# Designing a nanobody against a tetratricopeptide repeat protein

The target is a tetratricopeptide repeat protein from Bradyrhizobium: MAGGEYGYCLAIALKALERFDESVPLLLEQAQIVQPDAMSWFQLATAYASVGWWREAIDAYERALALDPDYAVAMFDLGGAHWNSGDAATAAEVWAAALERFPDHELSGKLRCNFSFLFSDPAAGQPGDGAR

The starting nanobody, numbered sequentially along its chain, is: QVQLQESGGGLVQPGGSLRLSCAASGDISSINIMGWYRQAPGHQRELVAVKPSNGDTFYTESVKGRFTISRDNARKMVYLQMNSLKPEDTAVYYCNALRFLSPYNPLDAEHYWGQGTQVTVSS

Predicted complex (target, then binder):
């Protein structure tokens, strides 16, 4: 029962129930075939992240951003996936770019509050001026 | 809720050493990052050292080589060994914990702070 609106709704329900071994295959088919758009890749990426499959999550976030470069949440979550995978340097690079691109986004505020130490610049929380 | 309790502050001569301790209790299973901040009178609170559970330690430039942060994850303790203390290190030192509310989104997190411990380096 993969694909279409029914398959997407089932996959989202299974993800909400934390049945990731069932939701991931459905989300993968959705993103690759049924509706290959940024939202579908983002939903797949968050499912991979929920099970700690960070390489797969990173790839899926990047595919979402290739389809929609203005997908702010995907960009911040891409940085988070790198952080959780243990690659703090790449996380800092992605997040610095996100801060520059989306300086007024809610997640930029959270990032500055929670992860200011990654940037080591006293001005890292200043809006809009290309800290990275 | 997370509770943080600092200890180990005090008065010390320049060149001396102190070891700060911080114990975390309560909802501690999701604490990912622990660290130390300090605030001198008339100044903003500033980062001293941060120890993530899964990454490199960060120190502010003025303490590199003199201070060492360490962490005992089993006991949920973080320590700050402060050597070669200077009058400029005089401040209230605060323990900080960043608790992740979601395993897949580290920006969904809350900071917790201790009440602080005074370190005074008399010239």
């Amino acid at each position: 029962m993969a694909g279409g609106e029914y398959g997407y709704c089932l996959a989202i329900a299974l993800k909400a129930l934390e049945r990731f071994d069932e939701s991931v295959p459905l989300l993968l088919e959705q993103a690759q075939i049924v509706q290959p758009d940024a939202m579908s890749w983002f939903q797949l990426a968050t499912a991979y992240a929920s099970v700690g499959w960070w390489r797969e999550a990173i790839d899926a976030y990047e595919r979402a951003l290739a389809l929609d470069p203005d997908y702010a949440v995907a960009m911040f979550d891409l940085g988070g996936a790198h952080w959780n995978s243990g690659d703090a340097a790449t996380a800092a690079e992605v997040w610095a770019a996100a801060l520059e691109r989306f300086p007024d986004h809610e997640l930029s505020g959270k990032l500055r509050c929670n992860f200011s130490f990654l940037f080591s610049d006293p001005a890292a929380g200043q809006p809009g001026d290309g800290a990275r | 809720q997370v509770q943080l309790q600092e200890s180990g502050g005090g008065l010390v001569q320049p060149g001396g050493s102190l070891r700060l301790s911080c114990a975390a209790s309560g909802d501690i299973s999701s604490i990912n990052i622990m660290g130390w901040y300090r605030q001198a009178p008339g100044h903003q609170r500033e980062l001293v050292a941060v120890k993530p559970s899964n990454g490199d330690t960060f120190y502010t430039e003025s303490v590199k080589g003199r201070f060492t942060i360490s962490r005992d994850n089993a006991r949920k303790m973080v320590y700050l060994q402060m050597n070669s203390l200077k009058p400029e290190d005089t401040a209230v030192y605060y323990c900080n914990a960043l608790r992740f509310l979601s395993p897949y989104n580290p920006l969904d997190a809350e900071h917790y702070w201790g009440q602080g411990t005074q370190v005074t380096v008399s010239s």

Every structure and binding effect described here is a computational prediction, not a measurement.

1. Is the N32D/F100R design a stronger binder than the starting nanobody? Result: Yes, it is predicted to be stronger and becomes the baseline for further mutations. In CDR1, N32 only grazes target W83, whereas D32 hydrogen-bonds to it. In CDR3, R100 trades phenylalanine's packing against target W83 and F115 for a hydrogen bond to target N84. Polar partners seem to suit this patch, though neither mutation is tested alone.

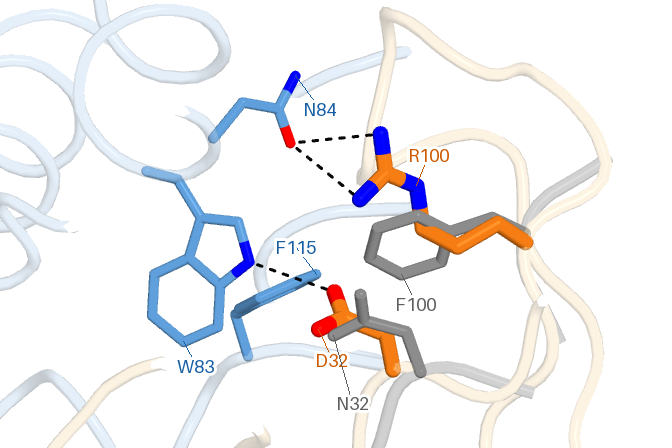
F100R and N32D are shown with old side chains in gray, new ones in orange, and target W83, N84 and F115 in blue. Here and below, any dashes link polar atoms that lie close in one sampled model; a bond that most other predictions lack is treated as absent in the text.

2. Is P52L/P106H a gain or a loss for binding? Result: A large predicted loss, so the baseline stays. Binder P52 rests against target W83, while P106 in CDR3 nestles among target G80, W83, W95 and F115. The mutant cannot be placed reliably, but histidine may be too large and polar for that aromatic pocket.

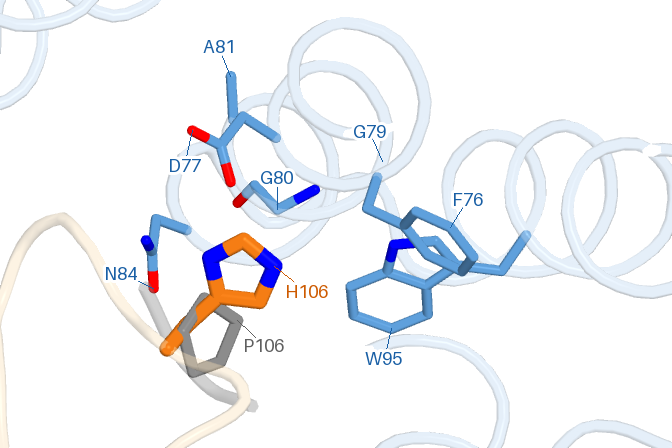
P106H is shown with target residues including G80, N84 and W95.

3. What does L98K/L107I do to the interaction? Result: Nothing notable is predicted, and neither mutation is kept. K98 still touches target N114 but loses F115. Like leucine, I107 contacts target F76, W95 and L111, suggesting that either hydrophobic shape fits. A new salt bridge from binder D108 to target K110 comes with no net gain.

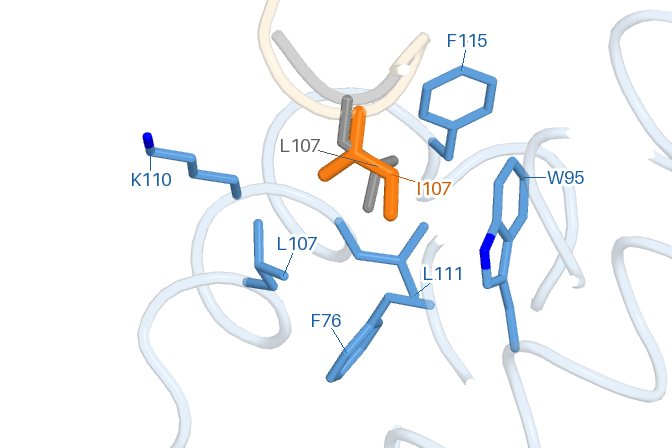
Binder L107I is shown with target F76, W95, K110 and L111.

4. Does V50Y/L107I bind more strongly than the baseline? Result: No, its predicted binding is equivalent, and the baseline stands. Y50 in CDR2 lies against target F117 as valine does, and I107 again occupies the hydrophobic patch around target W95. New backbone hydrogen bonds appear, but binder F58 loses target F117 and L118, so the changes may cancel.

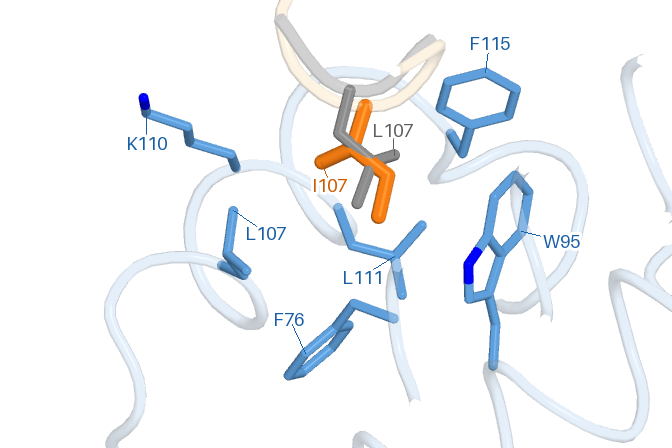
Binder L107I appears among target F76, W95, L111 and F115.

5. Would you call L98I/R100K/Y104T/P106R a gain or a loss? Result: A heavy predicted loss, and it is discarded. These CDR3 positions normally reach target N114, F115, N84, W54 and the aromatic pocket. No dependable structure emerges, although forcing a long, charged arginine into proline's place is a plausible cause.

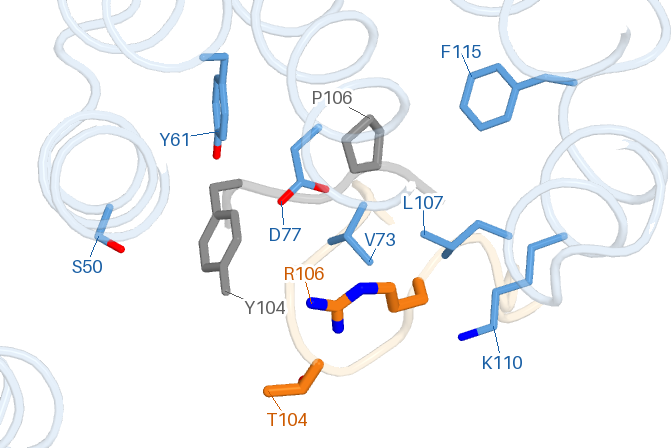
P106R and Y104T are laid onto the earlier design's pose, with target S50, Y61, D77 and F115.

6. How does V50E/P106L affect the interaction? Result: It greatly loosens the modelled interaction and is dropped. The bound arrangement is uncertain. Glutamate would put a charge where V50 meets target F117, while leucine, though hydrophobic, lacks the ring that may let P106 both shape the loop and fit its pocket.

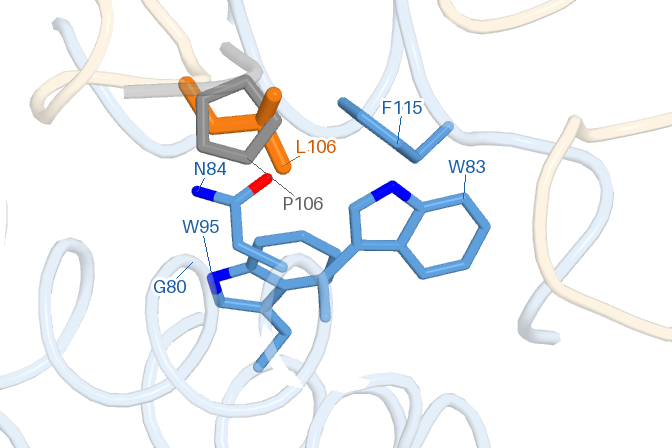
P106L is shown with target G80, W83, W95 and F115.

7. Is R100S/N105E/L107W/A109N a stronger binder than the baseline? Result: No, it is predicted to be far weaker and is set aside. Without a trustworthy complex, explanations are tentative. Serine is probably too short to keep R100's bond to target N84, E105 could repel target D77, and W107 may crowd the patch around target F76.

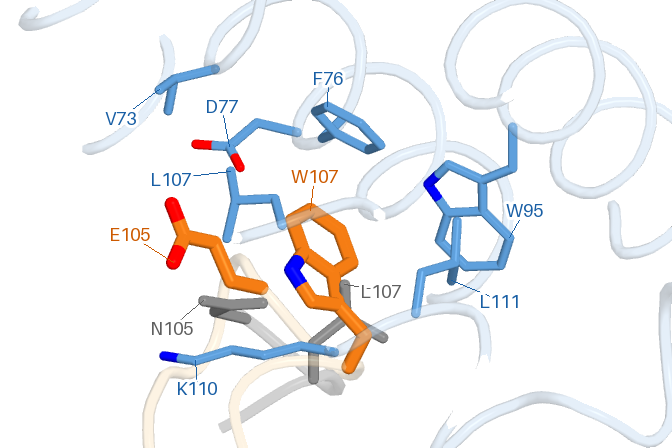
Binder L107W and N105E are shown with target F76, D77 and W95.

8. Does binding gain or lose from V50I/L107Y? Result: Seemingly neither; the prediction is a wash, and the baseline remains. I50 keeps the contact with target F117. Binder Y107 gives up target F76 but retains W95, L111 and F115 and reaches the target's own L107 and K110. This site apparently has room for a single aromatic ring.

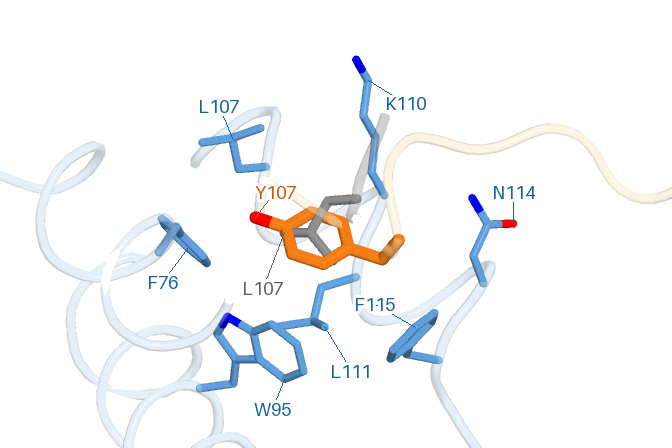
Binder L107Y is shown with target W95, L107, K110 and F115.

9. What happens to the interaction with I33L/N54T/Y104D/P106K? Result: It loosens sharply in the prediction, and nothing is kept. Baseline I33 and N54 both engage target W83, and Y104 lies against target A49 and W54. The mutant has no convincing placement, perhaps because charges at 104 and 106 replace rings that cover largely nonpolar surfaces.

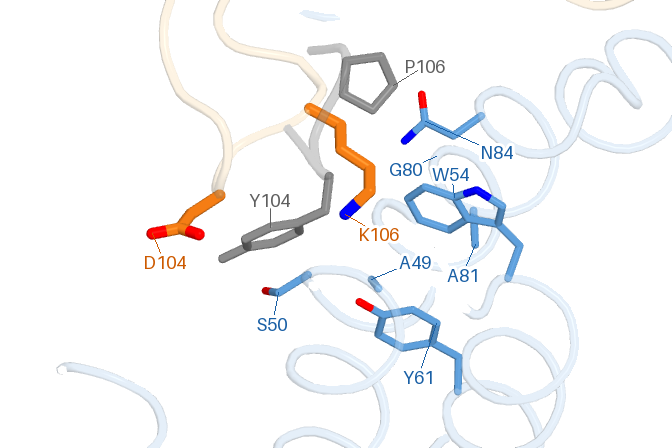
P106K and Y104D are shown with target A49, W54, G80 and N84.

10. Does P52A/F58W/S102T/Y104W bind more strongly than the baseline? Result: Yes, it is predicted to, and all four mutations carry forward. The nanobody shifts, and W104 adds target T46 and S50 to tyrosine's contacts, hydrogen-bonding to S50. W58 stays against target F117 and bonds to its backbone. A52 still touches target W83, while position 102 makes no lasting contact either way. The tryptophans plausibly help by combining a broad surface with a hydrogen-bond donor, but their effects are not isolated.

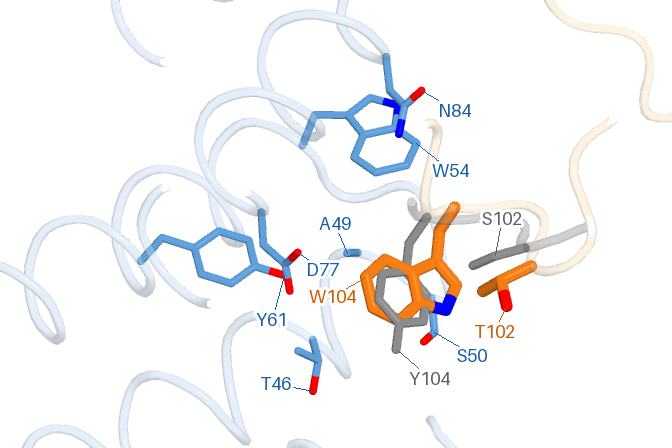
Y104W and S102T are shown with target T46, A49, S50 and W54.

11. Is P106A/H111F a gain or a loss, in your view? Result: A large computed loss, leaving the baseline unchanged. A106 only brushes the pocket that proline fills. F111 touches target N114, but its side chain cannot reproduce histidine's hydrogen bonds to that residue and the backbone of target C113. Either loss could matter.

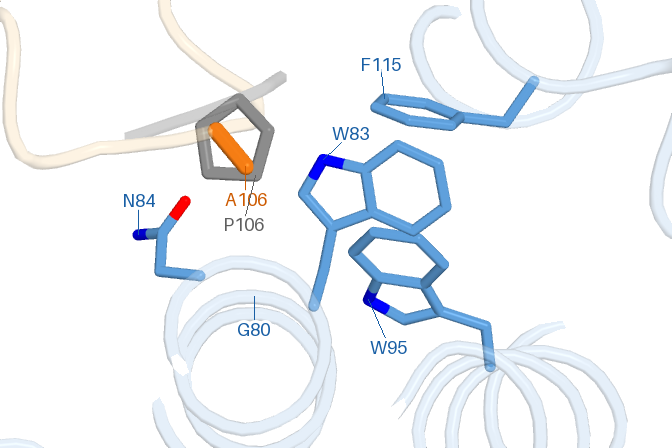
P106A appears with target G80, W83, W95 and F115.

12. What does T57S/Y59F do to the interaction? Result: The predicted interaction holds, and the baseline is retained. These CDR2 mutations remove T57's hydrogen bond to the backbone of target A131 and Y59's glancing contacts with the target's C-terminal tail. Those contacts therefore seem to contribute little.

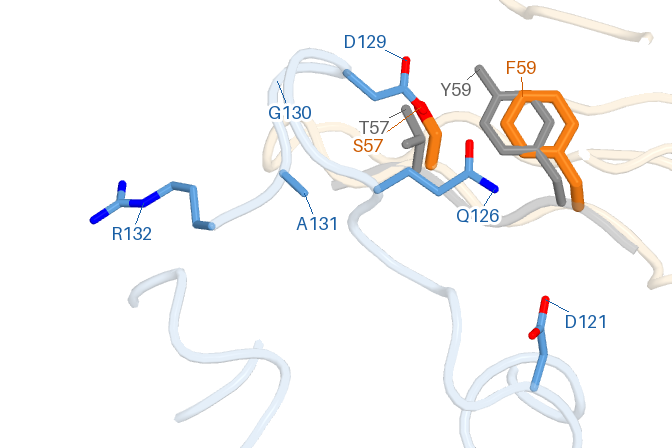
T57S and Y59F are shown with target G130, A131 and R132.

13. Is Y59R/P106R a stronger binder than the baseline? Result: No, it is modelled as much weaker and is rejected. No reliable complex is obtained. Since Y59's light contacts appear dispensable in design 12, suspicion falls mainly on removing P106 from between target W83, W95 and F115.

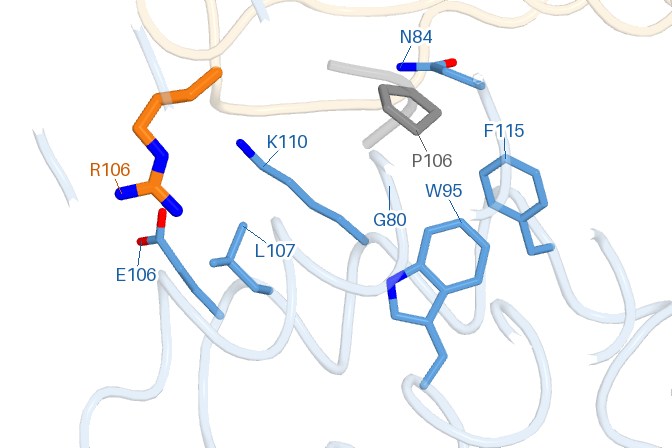
P106R is laid onto the earlier design's pose, with target G80, W95 and F115.

14. Would you expect a gain or a loss from D32E/Y59W/L107M/A109Y? Result: A steep predicted loss, so none is adopted. E32 keeps the bond to target W83, and W59 has no stable contact. M107 loses target F115 and a backbone bond to N114, both of which Y109 picks up. The nanobody moves, separating binder I33, A52 and W104 from target F115, W83 and T46, respectively. The new contacts may come at the expense of the wider fit.

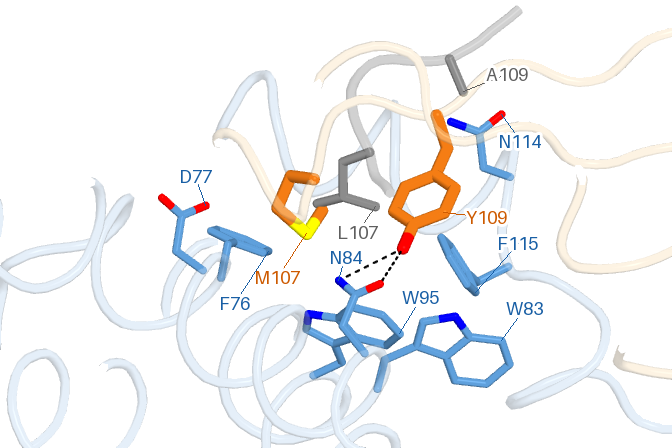
Binder L107M and A109Y are shown with target F76, N84, N114 and F115.

15. How does A52W/W58K change the interaction? Result: It is predicted to loosen it greatly, and the baseline stays. W52 extends beyond target W83 to A88 and F117, while K58 keeps target F117 but loses G125. These contacts do not readily explain the drop, though bulk at 52 could drive the accompanying shift in binding position.

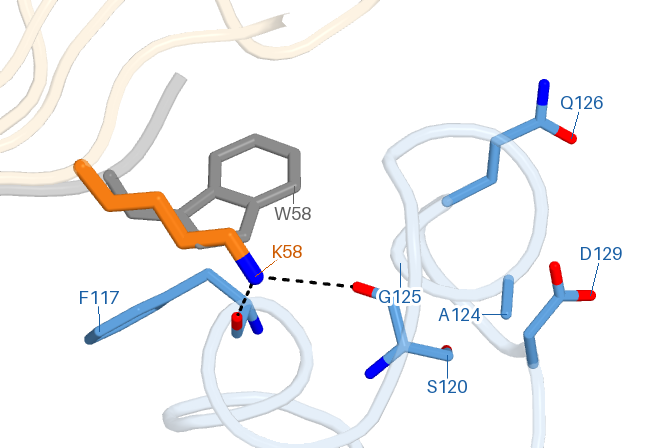
W58K is shown with target F117, A124 and G125.

16. Does I33Y/V50W/T57S/W58F bind more strongly than the baseline? Result: No, its computed binding is far weaker, and it is discarded. Y33 bonds to the backbone of target N114 but loses isoleucine's packing against target W83 and F115. W50 reaches target W83, and F58 loses the backbone bond to target F117. The larger rings at 33 and 50 may be what displaces the nanobody.

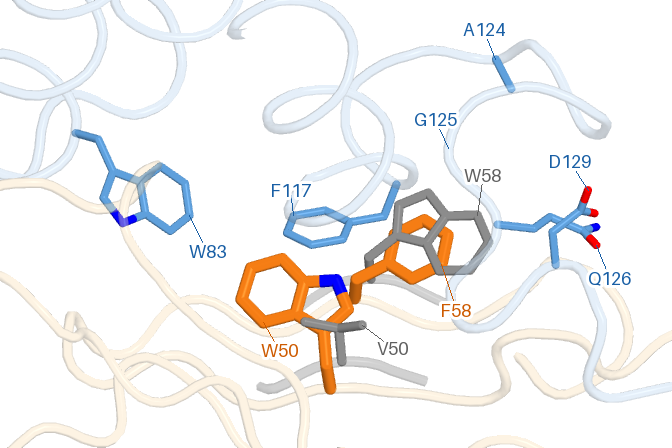
W58F and V50W are shown with target W83, F117 and G125.

17. Is R100Y/W104Y a gain or a loss for binding? Result: A large predicted loss, so both are dropped. Y100 hydrogen-bonds to target W83 instead of N84, and Y104 retains target W54 but loses T46, A49 and S50. The complex shifts, and binder H111 loses its bond to target N114. This fits a preference for tryptophan at 104, although position 100 may share the blame.

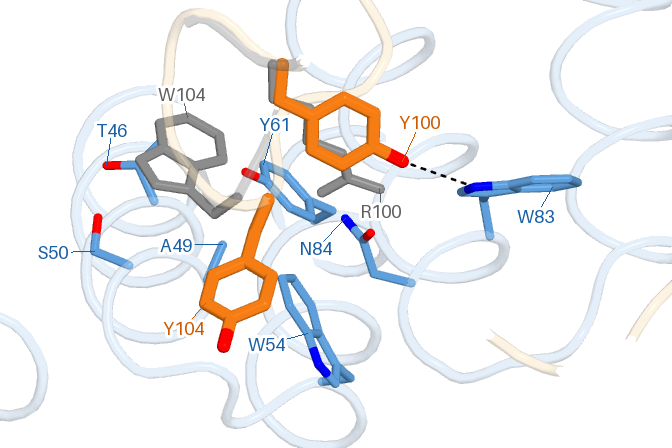
W104Y and R100Y are shown with target S50, W54, W83 and N84.

18. What does M34V/D56E do to the interaction? Result: It tightens the predicted interaction, and both mutations are kept. D56 merely skims target A88, whereas the longer E56 lies against target W83. Nearby binder N54 also gains packing against W83 and a bond to its backbone. Glutamate's reach may explain the gain, but position 34, which has no persistent target contact before or after, could help indirectly.

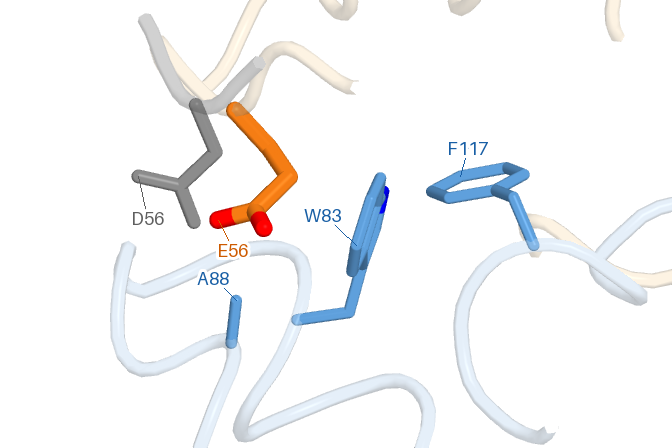
D56E is shown with target W83, A88 and F117.

The best design overall is design 18, carrying N32D/M34V/P52A/D56E/F58W/R100 from F100R/S102T/Y104W, the mutations of designs 1, 10 and 18. It is predicted to bind far better than the starting nanobody: QVQLQESGGGLVQPGGSLRLSCAASGDISSIDIVGWYRQAPGHQRELVAVKASNGETWYTESVKGRFTISRDNARKMVYLQMNSLKPEDTAVYYCNALRRLTPWNPLDAEHYWGQGTQVTVSS

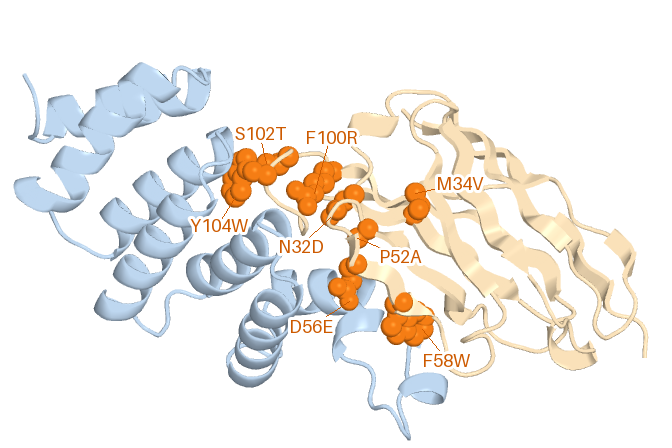
The whole final complex is shown with the target in pale blue, the binder in pale orange and side chains that differ from the start as orange spheres.

What does this target want from a binder? The predictions favor close packing around target W83, W95, F115 and F117, bordered by hydrogen bonds. In the binder's CDR3, that means proline at 106 in the aromatic pocket, tryptophan at 104 across target T46, A49, S50 and W54, and leucine at 107, where isoleucine and tyrosine are also tolerated. Binder I33, L47, V50 and W58 supply hydrophobic cover for target F117, while a small A52, along with N54 and E56, lines target W83. The favored polar pairings are binder D32 with target W83, binder R100 with target N84, and binder H111 with target N114.

The predictions argue most consistently against replacing binder P106: every design that does so fares far worse, although each carries other mutations too. With the same caveat, they disfavor bulky residues at 33, 52 and 109, tryptophan at 50 or 107, and charges at 50, 58 or 104. Extra contacts alone are a poor guide to predicted binding, particularly when they disturb the packing already in place.